Client: The target is a homeobox domain-like protein from Propionibacterium: MTGHADDRTGTGAAPGHRRRAGAEATRAALIASARELFAAKGYAGASVRAIASGAGVDPSLINHYFGGKEGLFGQAMQIPLDPQEVLARFEQVTSAQELPELVARTFIEIWEGPETGPQTTALLRRALFEEPERLSVLVDFLFSALVEPVSARLGEPGPEQARLRMTLLASHLMGTLVARKILRIEPLASLPADELHELILPTIRADLTGPAGKAPENTPQED

The starting binder is: MSPRERYLRDLRDIFDIYRELYERLRRNGGNDFEKQALFAFFLAALIVNVLRFIREERRARRRR

Modelled complex:
Amino acid sequence: MTGHADDRTGTGAAPGHRRRAGAEATRAALIASARELFAAKGYAGASVRAIASGAGVDPSLINHYFGGKEGLFGQAMQIPLDPQEVLARFEQVTSAQELPELVARTFIEIWEGPETGPQTTALLRRALFEEPERLSVLVDFLFSALVEPVSARLGEPGPEQARLRMTLLASHLMGTLVARKILRIEPLASLPADELHELILPTIRADLTGPAGKAPENTPQED
Amino acid sequence: MSPRERYLRDLRDIFDIYRELYERLRRNGGNDFEKQALFAFFLAALIVNVLRFIREERRARRRR
Repeated sequence: MTGHADDRTGTGAAPGHRRRAGAEATRAALIASARELFAAKGYAGASVRAIASGAGVDPSLINHYFGGKEGLFGQAMQIPLDPQEVLARFEQVTSAQELPELVARTFIEIWEGPETGPQTTALLRRALFEEPERLSVLVDFLFSALVEPVSARLGEPGPEQARLRMTLLASHLMGTLVARKILRIEPLASLPADELHELILPTIRADLTGPAGKAPENTPQED
Repeated sequence: MSPRERYLRDLRDIFDIYRELYERLRRNGGNDFEKQALFAFFLAALIVNVLRFIREERRARRRR
């Protein structure tokens, strides 16, 4: 008996090629729906049913492709910004005066880009409100595995000063993003990303270079 | 060594540390949350080097 490749009803696609292409499209749709819902509602608030509905597919496919909600979260939260591309941008700098602008653009791209923003928002929401112990672990890992060895290698007196200024910068950026993306405080929430960049750049510059006027650098002089 | 030469050397060292930690995490079956945390650590380490470079260039300008 010869099988029919009927396209009027969804009884099946041709074996192999169509099934694989459909599976990749289904996985991509589930990831996109998950990114939107995790960003909007947090991990706990984004149900498997709501995610599947947003992708136009049966909820059983989340277990099938990802092993459940946690597996889908892990794949959906991958930030598509290549660390090597970030390195290359920072390598091309010819003077330190370029760095505040580059830092601002990089963070705006991570948090406001169409391919990175939802993942970053969802990760932030989960870290702050659903798993605060993970935030504590992230901070410890951030400083002990990379930041402290780098600070020690730099040989600067007072690696605590670099930590202070980095955490101050992070606090200003985090506070802006929480107010804009999570609390949705107007008019900040609706501000276009390019205007946000222009308004936060002076703050980023001050955090990186010190207070208005002269940076503190004195060793007290005694006679 | 100039402040910029030191900045570039240390940028590359930071990336090598990140890459080594990422390979350990991948080999040991680390989950995607841990991989995202490592990327955030990489960005933070970059900022420490940025802060040092800015400070060193400002000092060099003041000595003139």

Where do they meet?

Consultant: The binder's two helices lie against a largely hydrophobic surface that includes the target's Pro83, Phe90, Leu123 and Val150, with charged residues at its edges. Residues numbered up to 64 here are the binder's, and higher ones the target's. All structures and outcomes are computed, with no experiments behind them.

Client: One candidate combines Leu11Gln, Arg12Asn, Phe15Ala and Leu38Phe. Leu11 and Phe15 share Leu87, Arg12 pairs with Glu91, and Leu38 grazes Leu146. Tighter or looser binding?

Consultant: Far looser, by prediction, with no reliable placement on the target. Stripping hydrophobic cover from Leu87 is a plausible cause.

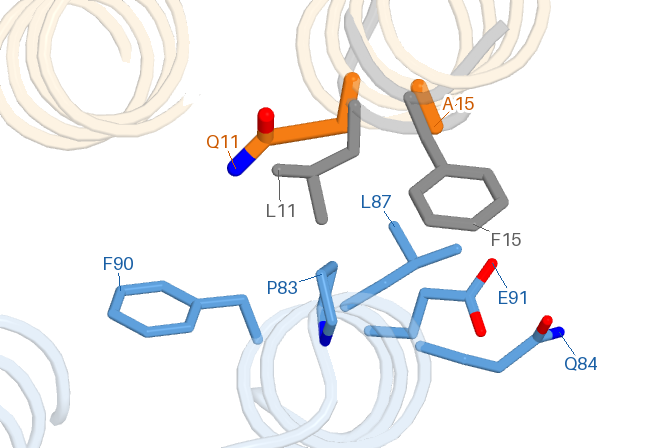
Leu11Gln and Phe15Ala overlaid on the earlier pose near Pro83, Leu87 and Phe90, with old side chains gray, new ones orange and target residues blue. Here and below, any dashes link polar atoms that lie close in one sampled model; some don't hold up in repeat predictions, and the text doesn't count them.

Client: Would Arg12Phe with Leu38Arg, at those same Glu91 and Leu146 contacts, be a step backward?

Consultant: Yes, predicted binding worsens sharply, and no convincing pose emerges. Arginine may bring an unpaired charge into hydrophobic surroundings.

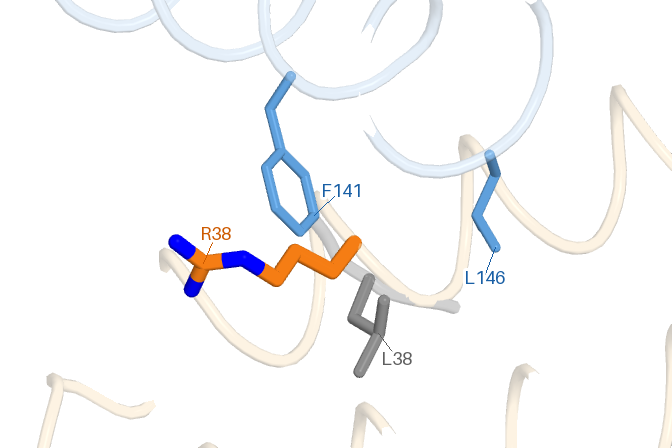
Leu38Arg overlaid on the earlier pose near Phe141 and Leu146.

Client: Imagine only Leu11Val and Asp13Arg. Leu11 rests against Leu87, Phe90 and Glu91, and Asp13 forms a salt bridge with Arg153. How would affinity compare?

Consultant: Much lower, as modelled. Both new residues only brush those partners. Valine probably lacks the reach, while arginine faces a like charge.

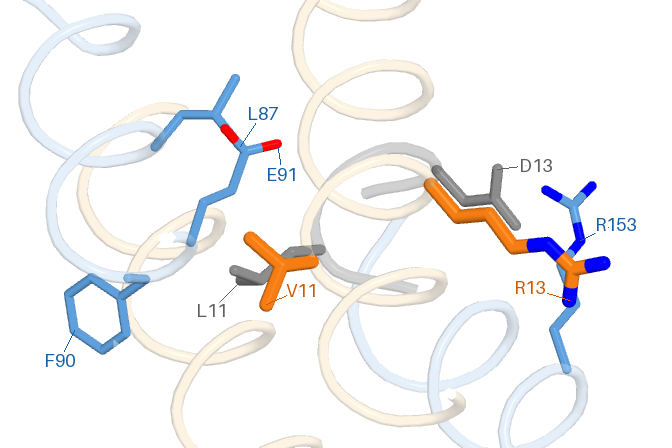
Leu11Val and Asp13Arg with Leu87, Phe90, Glu91 and Arg153.

Client: Consider Arg12Tyr, at the Glu91 salt bridge, with Ile54Ala, where isoleucine meets Leu208 and Thr209. Does that raise, lower or preserve binding?

Consultant: It lowers predicted binding. Tyrosine lies against Leu87 and hydrogen-bonds to Glu91, but alanine contacts only Ala96. The lost packing may outweigh tyrosine's additions.

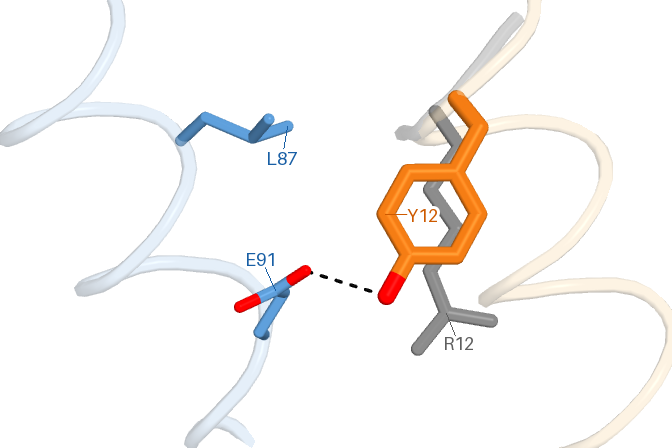
Arg12Tyr with Leu87 and Glu91.

Client: How do Tyr18Leu and Leu46Met alter recognition? Tyr18 sits against Pro83, and Leu46 against Phe90.

Consultant: Predicted recognition worsens greatly, leaving no dependable pose. Both replacements are hydrophobic, so shape may matter: a flat ring against proline, a branched side chain against phenylalanine.

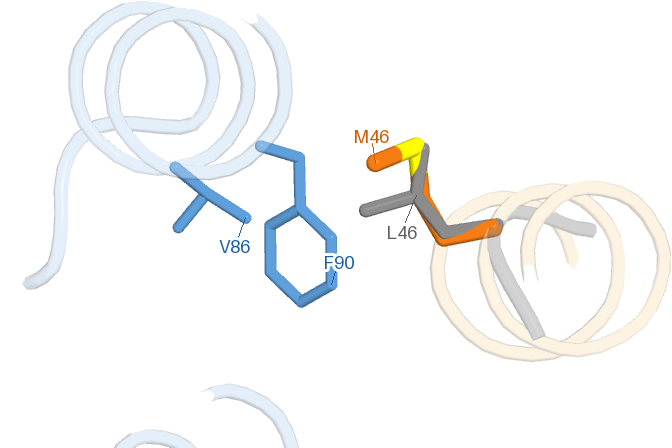
Leu46Met overlaid on the earlier pose near Val86 and Phe90.

Client: Take Tyr7His, Phe39Trp, Leu46Gln and Val48Ala. Tyr7 and Leu46 contact Phe90, Phe39 meets Ile79, Leu81 and Pro83, and Val48 meets Ser151, Leu154 and Ala162. Tighter or looser?

Consultant: Much looser is the prediction, with the binder's position uncertain. More polar neighbours probably suit Phe90 poorly, though any of these substitutions could contribute.

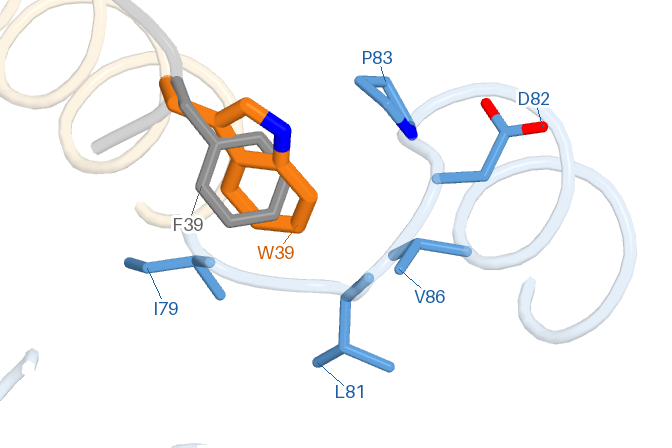
Phe39Trp with Ile79, Leu81, Pro83 and Val86.

Client: Ile54 contacts Leu208 and Thr209, and Arg58 hydrogen-bonds to Thr209's backbone. Would Ile54Val with Arg58Ala be a step backward?

Consultant: Yes, modelled binding worsens. Valine touches Ala96 and Thr209 but loses Leu208, and alanine finds no lasting partner. Both smaller residues tried at 54 miss Leu208, suggesting that length matters.

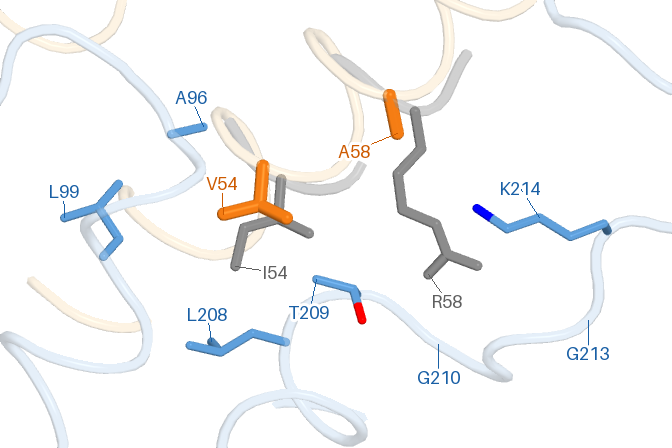
Ile54Val and Arg58Ala with Ala96, Leu208 and Thr209.

Client: Picture Phe15Asp, Ile17Leu, Asp32Asn and Phe41Trp. Phe15 covers Pro83, Gln84 and Leu87, while the others touch Leu146, Gly74 and Leu142, respectively. How does affinity compare?

Consultant: Predicted affinity is far lower. Asp15 hydrogen-bonds to Gln84, and Asn32 to Gly74's backbone and Gln78. But Leu17 only skims Arg153, Trp41 only skims Leu142, and salt bridges to Glu91 and Arg153 disappear. The new hydrogen bonds apparently cannot compensate.

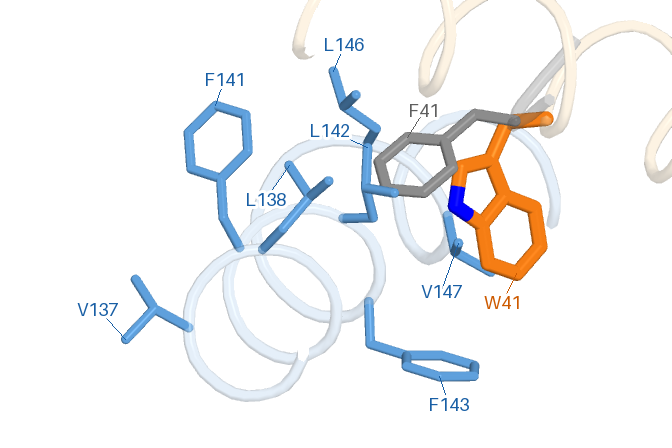
Phe41Trp with Leu138, Phe141, Leu142 and Leu146.

Client: Consider Phe42Met, Leu46Val, Leu51Ile and Glu57Arg. Phe42 contacts Pro83 and Val86, Leu46 meets Phe90, Leu51 meets Arg165 and Leu208, and Glu57 hydrogen-bonds to Ala96's backbone. Is binding raised, lowered or preserved?

Consultant: Lowered substantially in the prediction, with no trustworthy pose. Every replacement of Leu46 shares that result, hinting at a close fit to Phe90, although none comes alone.

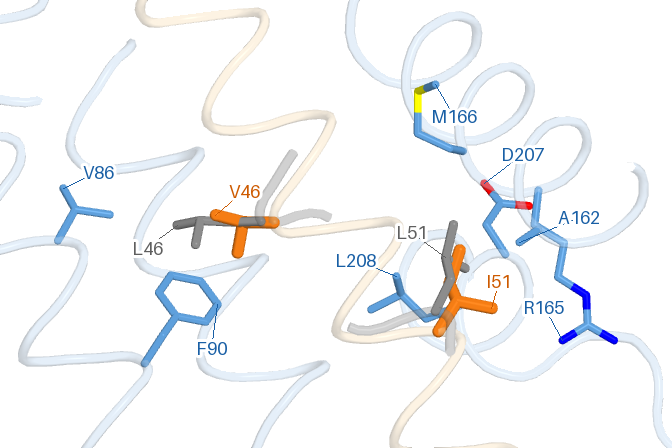
Leu51Ile and Leu46Val with Val86, Phe90, Arg165 and Leu208.

Client: Asp13 pairs with Arg153, and Phe33 lies against Leu123 and Leu138. What do Asp13Ile and Phe33Gln do to recognition?

Consultant: Computed recognition worsens. Isoleucine still contacts Arg153, without the charge pairing, while glutamine only grazes Arg126 and Glu131. A polar side chain probably serves the leucine patch badly.

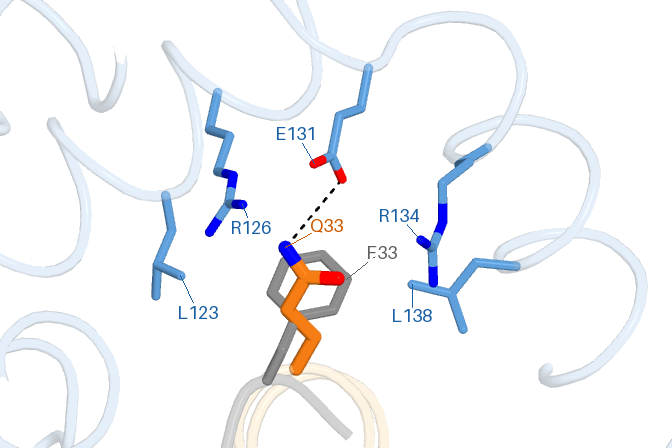
Phe33Gln with Leu123, Arg126, Glu131 and Leu138.

Client: Tighter or looser after Arg55Lys and Glu57Gln? Arg55 forms a salt bridge with Glu156, and Glu57 holds Ala96's backbone.

Consultant: Far looser, as predicted. Lysine makes no stable contact, glutamine merely brushes Thr94, Ser95 and Ala96, and Tyr7 loses its packing against Phe90 and Leu99. Losing the Ala96 hydrogen bond may unsettle this end of the interface.

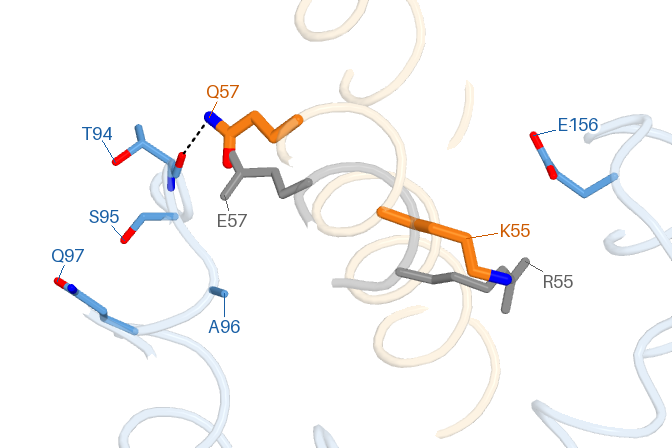
Glu57Gln and Arg55Lys with Thr94, Ser95, Ala96 and Glu156.

Client: Would Phe15Ser with Glu57Asp be a step backward? They replace the ring over Pro83, Gln84 and Leu87 and the hydrogen-bond partner of Ala96.

Consultant: Yes, a large predicted one. Serine hydrogen-bonds to Gln84 but leaves Pro83 and Leu87, while aspartate still touches Ala96 but bonds to Gln97 instead. As with alanine and aspartate at 15, the ring's broad surface is probably missed.

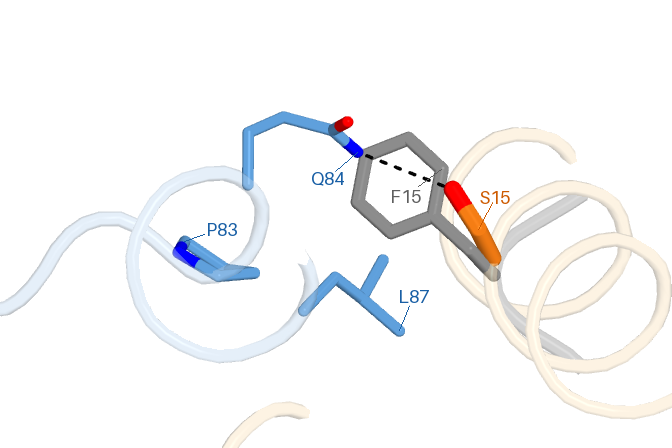
Phe15Ser with Pro83, Gln84 and Leu87.

Client: Imagine just Arg4Asn and Arg12Lys. Arg4 touches Thr94 and hydrogen-bonds to Val93's backbone, and Arg12 pairs with Glu91. How would affinity compare?

Consultant: It is predicted to be much lower, with no settled pose. Lysine keeps the charge, so asparagine's short reach is a suspect, but there are no contacts to confirm it.

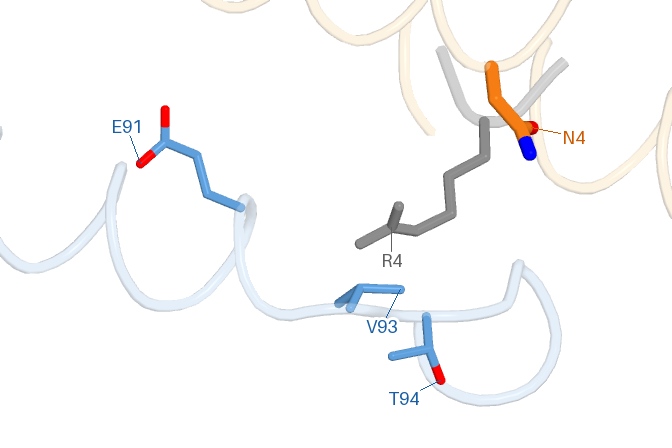
Arg4Asn overlaid on the earlier pose near Glu91, Val93 and Thr94.

Client: Consider Leu51Phe and Glu56Tyr. Leu51 contacts Arg165 and Leu208, and Glu56 sits near the like-charged Glu156. Does binding rise, fall or hold?

Consultant: Modelled binding falls steeply. Phenylalanine keeps both partners and adds Ala162, and tyrosine just grazes Glu156. Ala44 loses Met166 and Ile47 loses Leu169, so the ring may displace the helix, but the contacts explain little of so large a drop.

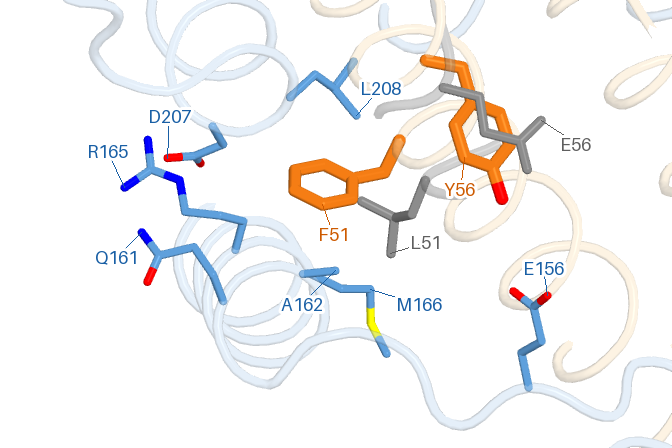
Leu51Phe and Glu56Tyr with Glu156, Ala162, Arg165 and Leu208.

Client: How do Phe42Arg, Val48Pro, Val50Trp and Arg58His alter recognition? Phe42 meets Pro83 and Val86, Val48 meets Ser151, Leu154 and Ala162, Val50 meets Phe90, Leu99 and Leu208, and Arg58 bonds to Thr209.

Consultant: Predicted recognition is far worse, with no credible placement. Proline can break a helix, arginine puts charge on a hydrophobic surface, and tryptophan may not fit. The starting sequence remains the working design.

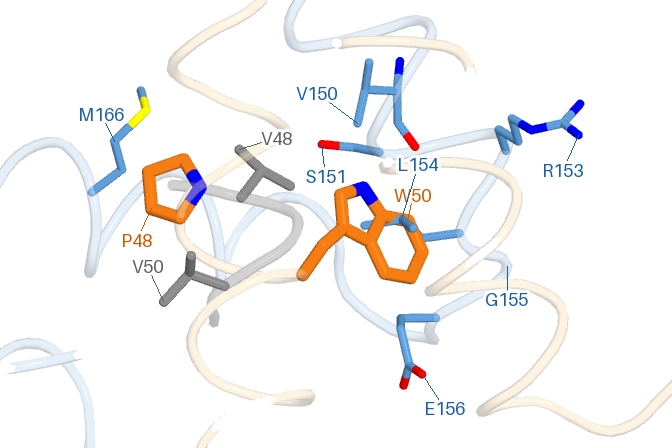
Val48Pro and Val50Trp overlaid on the earlier pose near Val150, Ser151, Leu154 and Met166.

Client: Take Phe33Leu, Gln36Phe, Arg52Leu and Arg55Ile. Phe33 contacts Leu123 and Leu138, Gln36 meets Met77, Gln78 and Leu123, Arg52 meets Leu154 and Glu156, and Arg55 pairs with Glu156. Tighter or looser?

Consultant: Tighter, by prediction, and this becomes the working design. Leu33 nestles among Leu123, Arg126, Ala127, Glu131 and Leu135, while Phe36 reaches Trp111, Thr120 and Leu123. Leu52 lies against Arg153 and Leu154, and Ile55 against Glu160 and Ala162. Added hydrophobic contact probably outweighs the salt bridges lost at 55 and 13, though no single substitution can be credited.

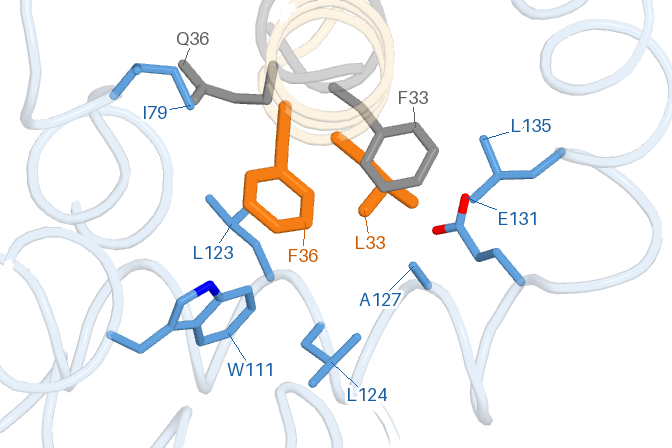
Phe33Leu and Gln36Phe with Trp111, Leu123, Ala127 and Leu135.

Client: In that design, Leu43 touches Ile110, and Val50 meets Phe90, Leu99 and Leu208. Would Leu43Phe with Val50Ala be a step backward?

Consultant: No, a predicted step forward, and both are kept. Phenylalanine spans Thr106, Phe107 and Ile110, and alanine retains Leu99. The ring may fill spare room while the smaller residue lets the helix settle. Arg12's salt bridge to Glu91 disappears, so it seems dispensable here.

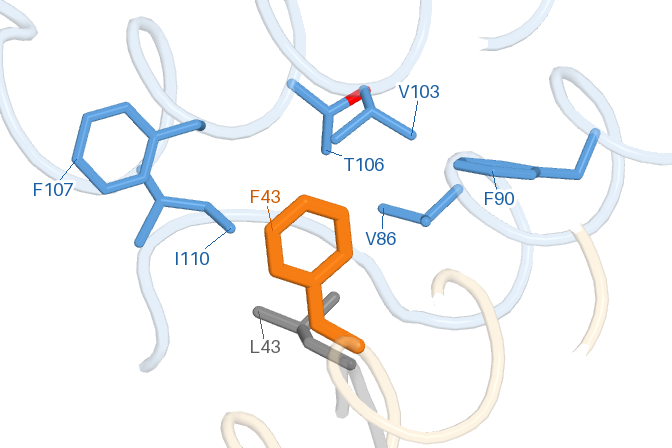
Leu43Phe with Thr106, Phe107 and Ile110.

Client: Which design is best overall?

Consultant: That one, carrying Phe33Leu, Gln36Phe, Leu43Phe, Val50Ala, Arg52Leu and Arg55Ile. Its interface is confidently modelled, and its predicted binding is far better than the start's. Its sequence is: MSPRERYLRDLRDIFDIYRELYERLRRNGGNDLEKFALFAFFFAALIVNALLFIIEERRARRRR

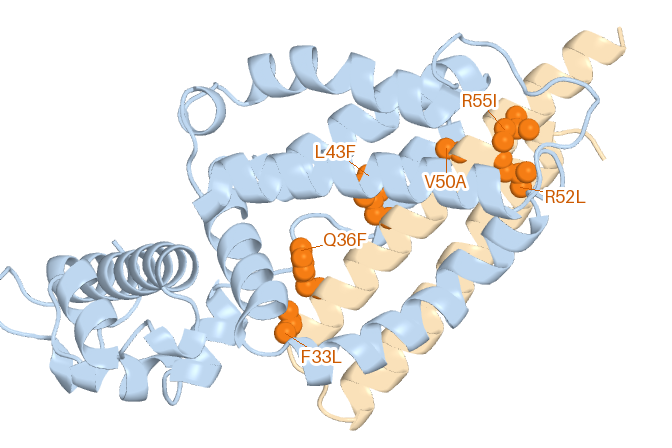
The final complex, with the target pale blue, the binder pale orange and side chains that differ from the start as orange spheres.

Client: What does this target want from a binder?

Consultant: The predictions favor broad, well-fitted hydrophobic contact, though the grouped substitutions leave individual roles uncertain. That means aromatic rings at 36 and 43, facing Trp111 and Phe107, and at 15, 18, 39 and 42, around Pro83. They favor Tyr7, Leu11 and Leu46 against Phe90, Leu51 and Ile54 against Leu208, aliphatic residues at 33, 52 and 55, and a small one at 50. Arg4, Glu57 and Arg58 supply hydrogen bonds to the target's backbone.

They disfavor small or polar replacements at 11 and 15, glutamine at 33, proline within the helix, and tryptophan at 39, 41 or 50. Even conservative swaps can accompany large predicted losses, while some edge salt bridges appear expendable when packing improves.